# Side-chain replacements at an antibody interface with RuvC

The site on RuvC, a bacterial crossover junction endodeoxyribonuclease, poses a problem of mixed chemistry. Its helices present aliphatic, methionine and aromatic side chains among polar groups and exposed loop backbone. An antibody Fv must cover the nonpolar surface without stranding the polar groups away from water or a hydrogen-bond partner.

Target sequence: MTILGIDPGTNTTGFGIITWERNKVNWVASGTIELPEKETLARKLELIYDHVVDLAHTYKPNECAIENVFYSKNVKSALKLGHARAAAMLGALHKAVHISEYSPKDMKMAVVGNGNASKEQVQYMVKMVLGITKEMSFDESDALGLAICRAQRIKAPRASVSSWKAYIKAHPDRVKVK

Starting Fv: VH: QVQLQESGPGLVKPSETLSLTCTVSGFLNILTGVHWVRQAPGKGLEWLGVIFYAGRTYYNTPFTSRLTISVDTSKNQFSLKLSSVTAADTAVYYCARFNVLGLDHWGQGTLVTVSS VL: EIVLTQSPDFQSVTPKEKVTITCRASQSISSFLHWYQQKPDQSPKLLIKHASTLESGIPSRFSGSGSGTDFTLTINSLEAEDAATYYCQQLYDHSLTFGQGTKLEIK

Predicted structure:
């Protein structure tokens, strides 16, 4: 199973891609989408959409985890972030990727065990679990944290026969066969 | 209520393989790491390695050629194998859970003596 | 490898006095340093996590401070039960190290 995490933003959008198989989590790719400050909002949203479509095409994720925006200090910032989220979601949906939304507190609780964790603590845990030694931005680690959060929250689906076979291959340790 | 318990033989002959199991009760997730730490008599704490429930493993450099740490997620059992042991490997062996920001739960430890 | 050097190695202390133990890292580890207490014939016990956060159930006379390379564990009014060996520990990168330990005895 391949999971794409997106930390949306109109200046910088973070992304992270992991695989989760047989209770093993592996880092595949991560980075940032840098949006030129001088571009219009509409052009920035187009760039976010195009990059997410490219990520979905290249890595073929089964799941996309996106940060849920609940509060901002002002309405203008909240609207811009909402637009960036929508562009990212549409990019993933263009490739038929399933979308899940997580609050910052949900991600922090899943990654650190503390819903009020610092970005530094999130990055620390992401790097430790995924074996990453290079420097990374907080946008990148937050995106990977969202992907990890999704991996932790995936439960055995109510399966059709084909879905059950896929689940057994992906999660052999969660299936009791007698 | 998280508990860790080490088990295995207390006596191992030189040149043989030391084998220990740590059984963990309580909730585990993909971010849980189980560390192996040993303490020779009268000495300090020495880290051997860690395995995360997600499968990522890190070893202390001096032990990379002799040490294997593994997990059986169906039994929540973490195993340590240290090959080619000598008297210098005589120690109390601990397993400890890493959850977030430190080794917050420790087993009681098990003494392993390497002697002919 | 990140080396942790504790000071002092040994200290004999009068009850009710303030005790300070230092831990120096060979390179910056941000605040990813933890403190443990080990009494004779017992497993180590986590005292302070992430440089300054007191672990649940640990008495408030224990505190930690520092970041980067220099860290301090403080016992503010030593009690007889605090006689133990104290270790700092880091896991900033992928290799865990302990300090060499500081043994506290009661005079």
């Amino acid at each position: 199973m391949t999971i794409l995490g997106i930390d949306p933003g109109t200046n910088t959008t973070g992304f992270g891609i992991i695989t989760w198989e047989r209770n093993k989590v592996n880092w595949v790719a991560s980075g940032t989408i840098e949006l030129p400050e001088k571009e219009t909002l509409a052009r920035k949203l187009e760039l976010i959409y195009d990059h997410v479509v490219d990520l979905a095409h290249t890595y073929k994720p089964n799941e996309c985890a996106i940060e849920n925006v609940f509060y901002s200090k002002n309405v203008k910032s909240a609207l811009k972030l909402g637009h960036a989220r929508a562009a990212a979601m549409l990019g993933a949906l263009h490739k038929a990727v399933h979308i899940s939304e997580y609050s910052p507190k949900d991600m922090k609780m899943a990654v650190v065990g503390n819903g009020n964790a610092s970005k530094e603590q999130v990055q620390y845990m992401v790097k430790m679990v995924l074996g990453i030694t290079k420097e990374m931005s907080f946008d990148e680690s937050d995106a990977l944290g969202l992907a990890i959060c999704r991996a932790q929250r995936i439960k055995a689906p109510r399966a059709s026969v084909s879905s059950w076979k896929a689940y057994i291959k992906a999660h052999p340790d969660r299936v009791k066969v007698k | 209520q998280v508990q860790l318990q080490e088990s295995g033989p207390g006596l191992v002959k030189p040149s043989e393989t030391l084998s220990l199991t740590c059984t963990v009760s309580g909730f585990l997730n993909i971010l849980t790491g189980v560390h192996w730490v040993r303490q020779a008599p009268g000495k300090g704490l020495e880290w051997l390695g860690v395995i995360f429930y997600a499968g990522r493993t890190y070893y202390n450099t001096p032990f990379t050629s002799r040490l294997t740490i593994s997990v059986d997620t169906s039994k929540n059992q973490f195993s340590l194998k240290l090959s080619s042991v000598t008297a210098a490997d005589t120690a109390v062996y601990y397993c400890a859970r890493f959850n977030v920001l430190g080794l917050d739960h420790w087993g009681q430890g098990t003494l392993v003596t390497v002697s002919s | 490898e990140i080396v942790l050097t504790q000071s002092p190695d040994f200290q004999s202390v009068t009850p009710k006095e303030k005790v300070t133990i230092t831990c120096r890292a060979s390179q910056s580890i941000s605040s990813f340093l933890h403190w443990y207490q080990q009494k004779p014939d017992q497993s180590p016990k986590l005292l302070i996590k992430h440089a300054s956060t007191l672990e649940s159930g640990i008495p408030s006379r224990f505190s930690g401070s520092g970041s980067g390379t220099d860290f301090t564990l403080t016992i503010n009014s030593l009690e007889a039960e605090d006689a133990a060996t104290y270790y700092c520990q880091q896991l900033y990168d992928h290799s865990l190290t302990f300090g060499q330990g500081t043994k506290l005895e009661i005079k």

All structures and binding outcomes here are predictions, with no experimental measurements behind them. Antibody residues are marked VH or VL and numbered sequentially along each chain; unmarked residues belong to RuvC. Each round modifies the incumbent, the best design so far.

## Round 1: VH Gly55→Gln

When VH Gly55→Gln is introduced, the predicted complex is tighter. The CDR-H2 glycine only grazes Asn23 and Lys24, whereas glutamine hydrogen-bonds to the Asn23 backbone. A polar side chain able to reach this loop plausibly explains the gain, and the replacement is carried forward.

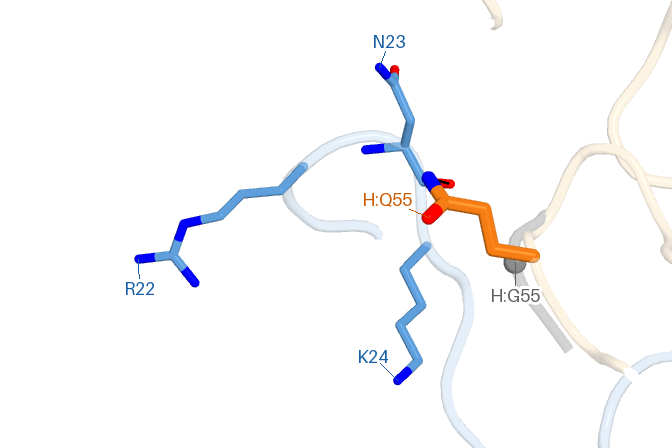
VH Gly55→Gln beside Arg22, Asn23 and Lys24, with the old residue gray, the new one orange and the target blue. Each close-up shows one of several predicted models, with close polar atoms joined by dashes; a bond that most other predictions lack is treated as absent in the text.

## Round 2: VH Asn29→Ser, VH Phe52→Lys and VL Leu91→Phe

Applied together, VH Asn29→Ser, VH Phe52→Lys and VL Leu91→Phe strongly disfavor predicted binding. In the incumbent, VH Asn29 meets Gln152, VH Phe52 covers Met128 and Val129, and VL Leu91 touches Met128 while its backbone bonds to Tyr124. The variant cannot be placed reliably, so its contacts are unknown. Putting a charge against nonpolar side chains may be costly, but this round isolates no single cause. The incumbent stays.

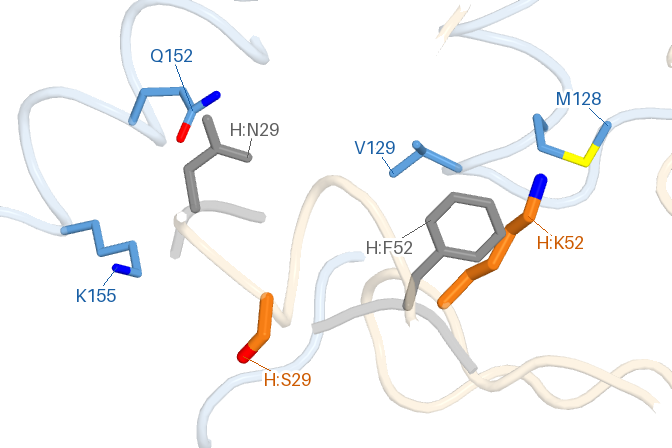
VH Phe52→Lys and VH Asn29→Ser, overlaid on the earlier pose with Met128, Val129, Gln152 and Lys155.

## Round 3: VL Tyr92→Ile

Computed affinity after VL Tyr92→Ile stands below that of the incumbent. The CDR-L3 tyrosine only brushes Tyr124, while isoleucine rests against it. This closer contact does not explain the loss, and tyrosine is retained.

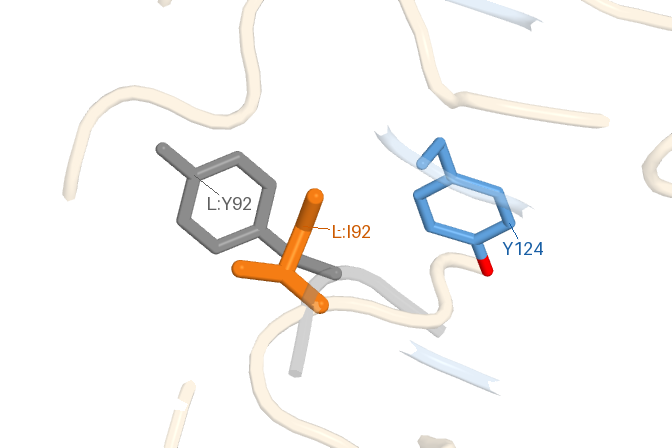
VL Tyr92→Ile beside Tyr124.

## Round 4: VH Phe98→Ala

With VH Phe98→Ala introduced, the modelled complex is about as tight as before. The CDR-H3 ring lies against Tyr124 and Met125, whereas alanine makes no lasting contact. Elsewhere, VH Leu31 gains Gln152 and VL Leu91 loses Met128. The ring appears dispensable despite its packing, but the incumbent is kept.

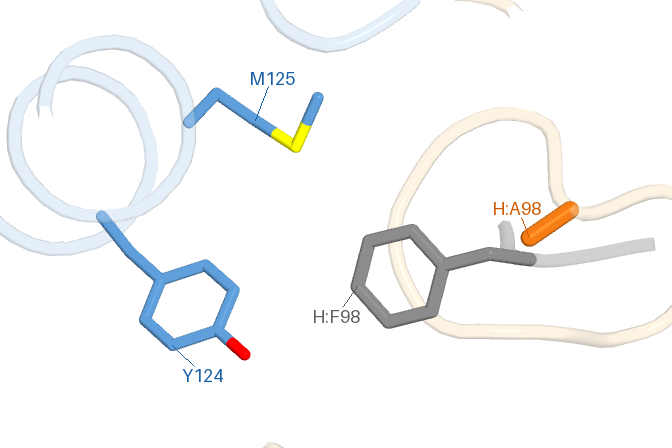
VH Phe98→Ala with Tyr124 and Met125.

## Round 5: VH Phe52→His

Applied to the incumbent, VH Phe52→His strongly disfavors computed binding. Phenylalanine in CDR-H2 covers Met128 and Val129, and no dependable pose emerges with histidine. The smaller, more polar ring probably suits this hydrophobic patch poorly, as lysine may in round 2. Phenylalanine stays.

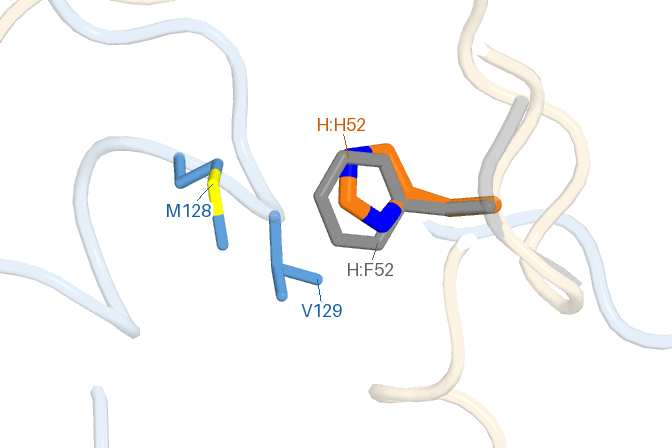
VH Phe52→His with Met128 and Val129.

## Round 6: VH Arg56→Trp

Predicted affinity after VH Arg56→Trp falls far below the incumbent's. The CDR-H2 arginine hydrogen-bonds to the backbone of Val129 and Leu130 and lies against Gly131. Tryptophan preserves these interactions and adds packing against Leu130. VL Leu91 gains packing with Tyr124 and VL His94 with Lys127 and Thr133, while VH Leu31 loses Ile148. The bulky ring may shift the Fv, but the contacts do not readily explain so large a penalty. Arginine is retained.

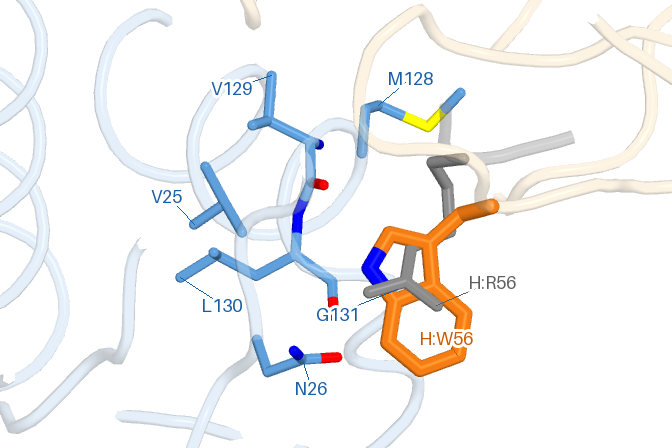
VH Arg56→Trp near Val25, Asn26 and Met128 through Gly131.

## Round 7: VH Tyr53→Ile, VL Leu91→Phe and VL Asp93→Thr

When VH Tyr53→Ile, VL Leu91→Phe and VL Asp93→Thr are introduced, predicted binding is essentially no different. VH position 53 exchanges packing against Lys155 for a glancing contact with Asn23. VL Phe91 keeps the backbone bond to Tyr124 and moves its packing there from Met128. The faint contact of VL position 93 makes the same move. Individual effects could be small or could cancel, and none of these replacements is kept.

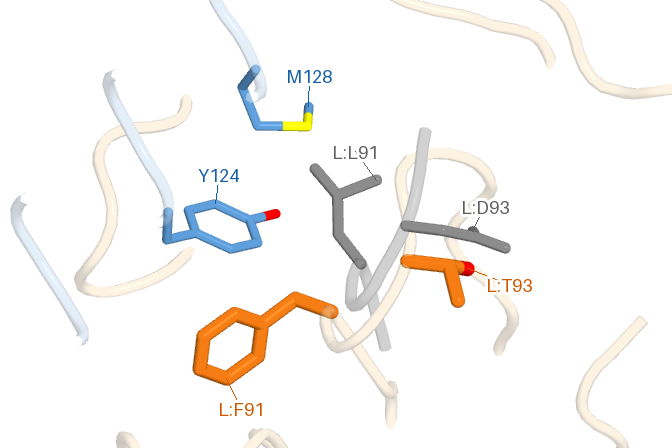
VL Leu91→Phe and VL Asp93→Thr with Tyr124 and Met128.

## Round 8: VH Leu31→Met

Applied to the incumbent, VH Leu31→Met favors predicted binding. This CDR-H1 leucine sits among Val111, Val129 and Ile148. Methionine keeps those partners and also reaches Met125, suggesting that its flexible nonpolar chain fits the hydrophobic cluster better. The variant becomes the incumbent.

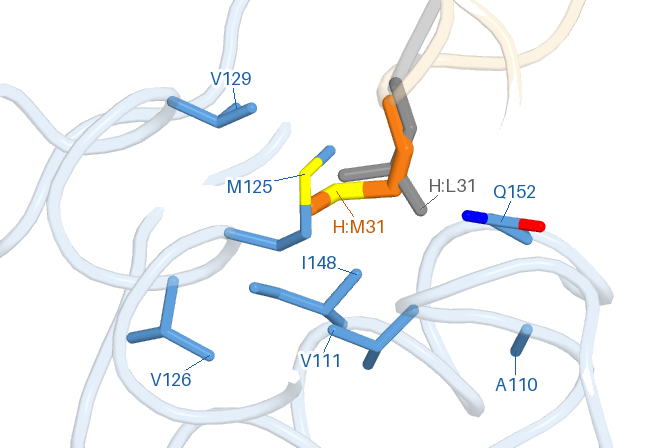
VH Leu31→Met among Val111, Met125, Val129 and Ile148.

## Round 9: VH Arg56→Leu

Modelled affinity after VH Arg56→Leu stands below that of the incumbent. Arginine's bonds to the Val129 and Leu130 backbone disappear, and its packing against Val129 and Gly131 gives way to marginal contact. Considered alongside tryptophan, leucine suggests that hydrophobic side chains are ill suited to this stretch of exposed backbone. It is not adopted.

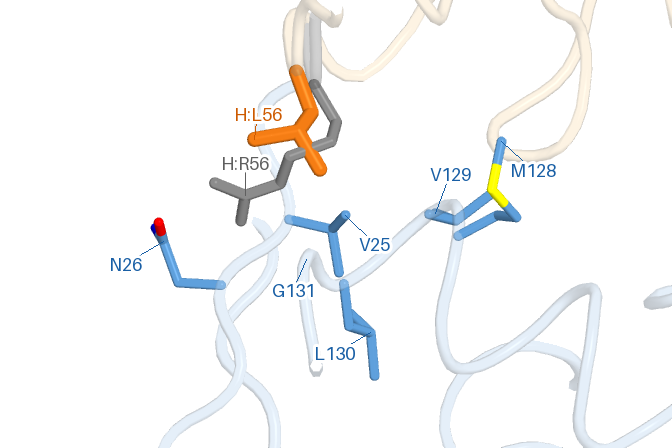
VH Arg56→Leu beside Met128, Val129, Leu130 and Gly131.

## Round 10: VH Met31→Val

When VH Met31→Val is introduced, the complex is predicted to be about equally tight. Valine keeps Val111, Met125 and Val129 but loses Ile148. Meanwhile VH Ile30 gains Ala151, and VH Gln55 recovers its bond to the Asn23 backbone. Methionine and valine share the Met125 contact that leucine lacks, so fit may matter more than length. Methionine stays.

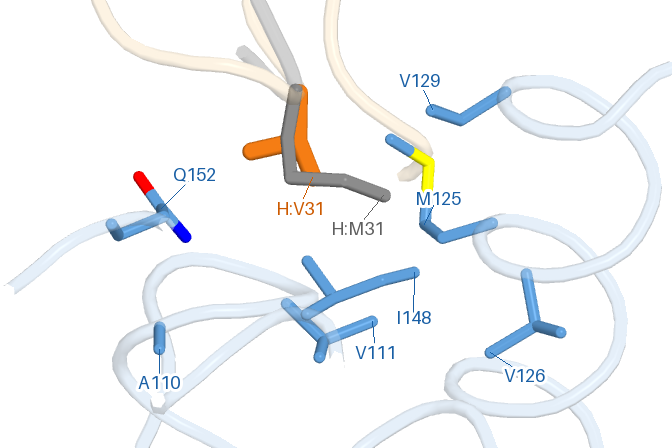
VH Met31→Val among Val111, Met125, Val129 and Ile148.

## Round 11: VH Ile30→Leu, VH Val100→Asp and VL Leu91→Val

Applied jointly, VH Ile30→Leu, VH Val100→Asp and VL Leu91→Val favor computed binding. In CDR-H1, VH Leu30 keeps Trp20 and Gln152, trades Ile148 for Asn23 and Ala151, and bonds to Gln152 through its own backbone.

In CDR-H3, VH Val100 only skims Val112 and Met125. Aspartate forms a backbone-to-backbone hydrogen bond with Val112 and both touches and bonds to Asn114, whose amide is a natural partner for a carboxylate. Neighboring VH Leu101 settles against Tyr124 and Met125, while VL position 91 gives up its backbone bond and close packing with Tyr124.

The new polar contacts may contribute, but no replacement can be credited alone. All three are carried forward.

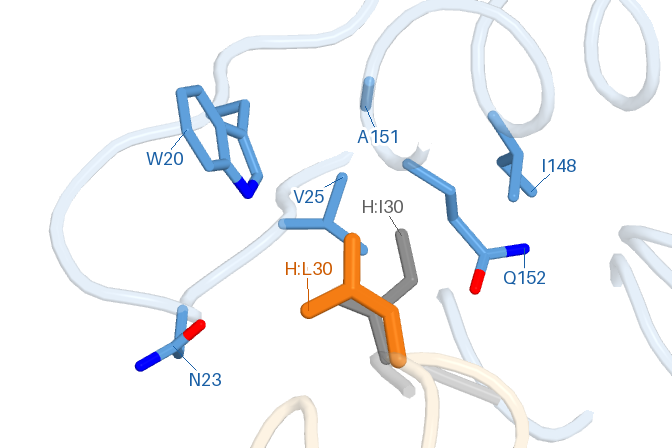
VH Ile30→Leu with Trp20, Asn23, Ile148, Ala151 and Gln152.

## Round 12: VH Arg56→Gln

Expected affinity after VH Arg56→Gln stands about level with the incumbent's. Glutamine loses the bonds to the Val129 and Leu130 backbone but still lies against Val129 and Gly131, and VH Gln55 loses Lys24. Those bonds thus seem neither necessary nor, given tryptophan, sufficient. A flexible polar chain that maintains the packing better explains the series. The incumbent is unchanged.

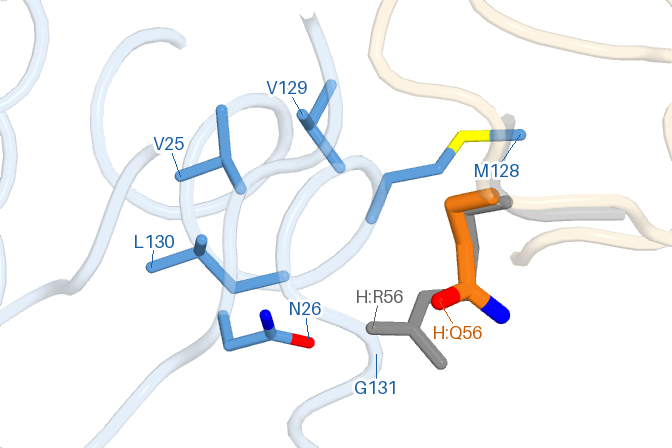
VH Arg56→Gln near Val25, Asn26 and Met128 through Gly131.

## Round 13: VH Arg56→Gln, VL Phe32→Tyr and VL His94→Arg

When VH Arg56→Gln, VL Phe32→Tyr and VL His94→Arg are introduced, modelled binding is much the same. VH Gln56 retains only packing with Val129, and VH Gln55 again loses Lys24. VL position 32 goes from resting on Glu120 and Tyr124 to grazing Glu120 and Gln121. VL position 94 trades Met128 packing for hydrogen bonds to the backbone of Lys127 and Ile132. The exchanges bring no net advantage, and the incumbent stays.

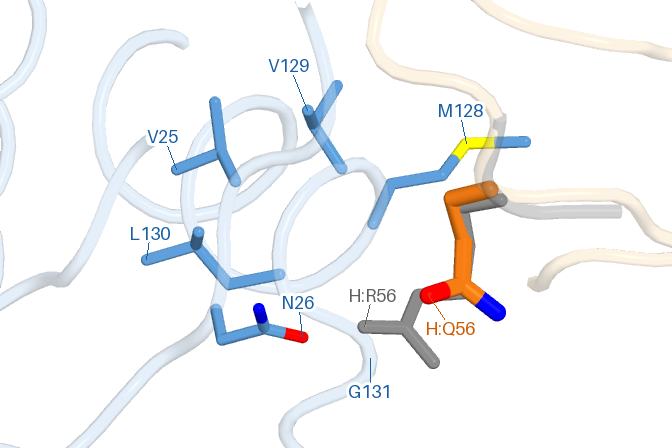
VH Arg56→Gln beside Met128, Val129, Leu130 and Gly131.

## Round 14: VH Asn29→Ser

Applied to the incumbent, VH Asn29→Ser is predicted to be binding-neutral. Serine loses asparagine's packing against Gln152 but keeps a hydrogen bond to it, which may be all this CDR-H1 position needs. Although the background differs, serine now seems an unlikely cause of the loss in round 2. Asparagine is retained.

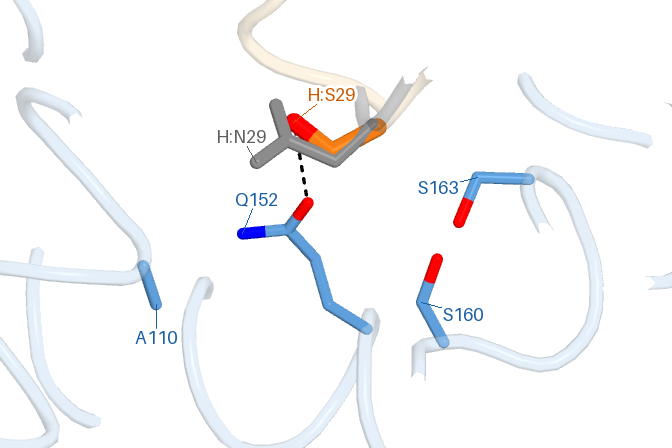
VH Asn29→Ser with Ala110, Gln152, Ser160 and Ser163, the old binder overlaid on the new pose.

## Round 15: VL Phe32→Tyr

Computed affinity after VL Phe32→Tyr stands roughly level with that of the incumbent. The CDR-L1 ring again exchanges packing against Glu120 and Tyr124 for light contact with Glu120 and Gln121. The VL Val91 backbone gains a bond to Tyr124, possibly compensating. Phenylalanine stays.

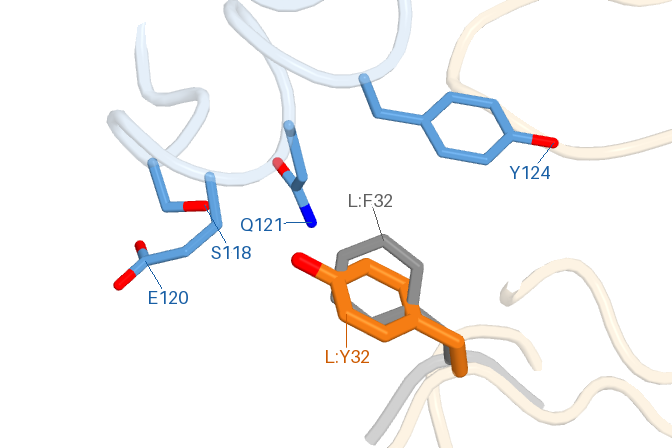
VL Phe32→Tyr with Ser118, Glu120, Gln121 and Tyr124.

## The resulting Fv and the preferences of the site

The best design overall is that of round 11, carrying VH Ile30→Leu, VH Leu31→Met, VH Gly55→Gln, VH Val100→Asp and VL Leu91→Val. Its predicted binding is far better than that of the starting Fv, and its interface is modelled with confidence.

Final Fv: VH: QVQLQESGPGLVKPSETLSLTCTVSGFLNLMTGVHWVRQAPGKGLEWLGVIFYAQRTYYNTPFTSRLTISVDTSKNQFSLKLSSVTAADTAVYYCARFNDLGLDHWGQGTLVTVSS VL: EIVLTQSPDFQSVTPKEKVTITCRASQSISSFLHWYQQKPDQSPKLLIKHASTLESGIPSRFSGSGSGTDFTLTINSLEAEDAATYYCQQVYDHSLTFGQGTKLEIK

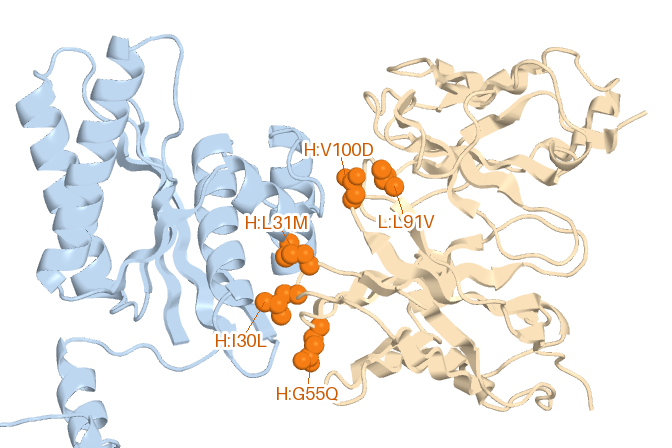
The final complex, with RuvC pale blue, the Fv pale orange and side chains that differ from the start as orange spheres.

The predictions favor a hydrophobic center supplied by VH, with phenylalanine at position 52 over Met128 and Val129, and methionine or valine at position 31 reaching Val111, Met125 and Val129. Around it they favor polar VH side chains: glutamine at 55 near Asn23 and Lys24, arginine or glutamine at 56 beside Val129 and Gly131, and asparagine or serine at 29 for Gln152. VH Leu30 against Trp20 and VH Asp100 against Asn114 are favored as a set with VL Val91.

Near Tyr124, the predictions tolerate alanine at VH 98 and tyrosine at VL 32 but prefer tyrosine to isoleucine at VL 92. They argue against histidine, and probably lysine, at VH 52, and against leucine or especially tryptophan at VH 56. Added contacts alone do not reliably improve predicted affinity at this site.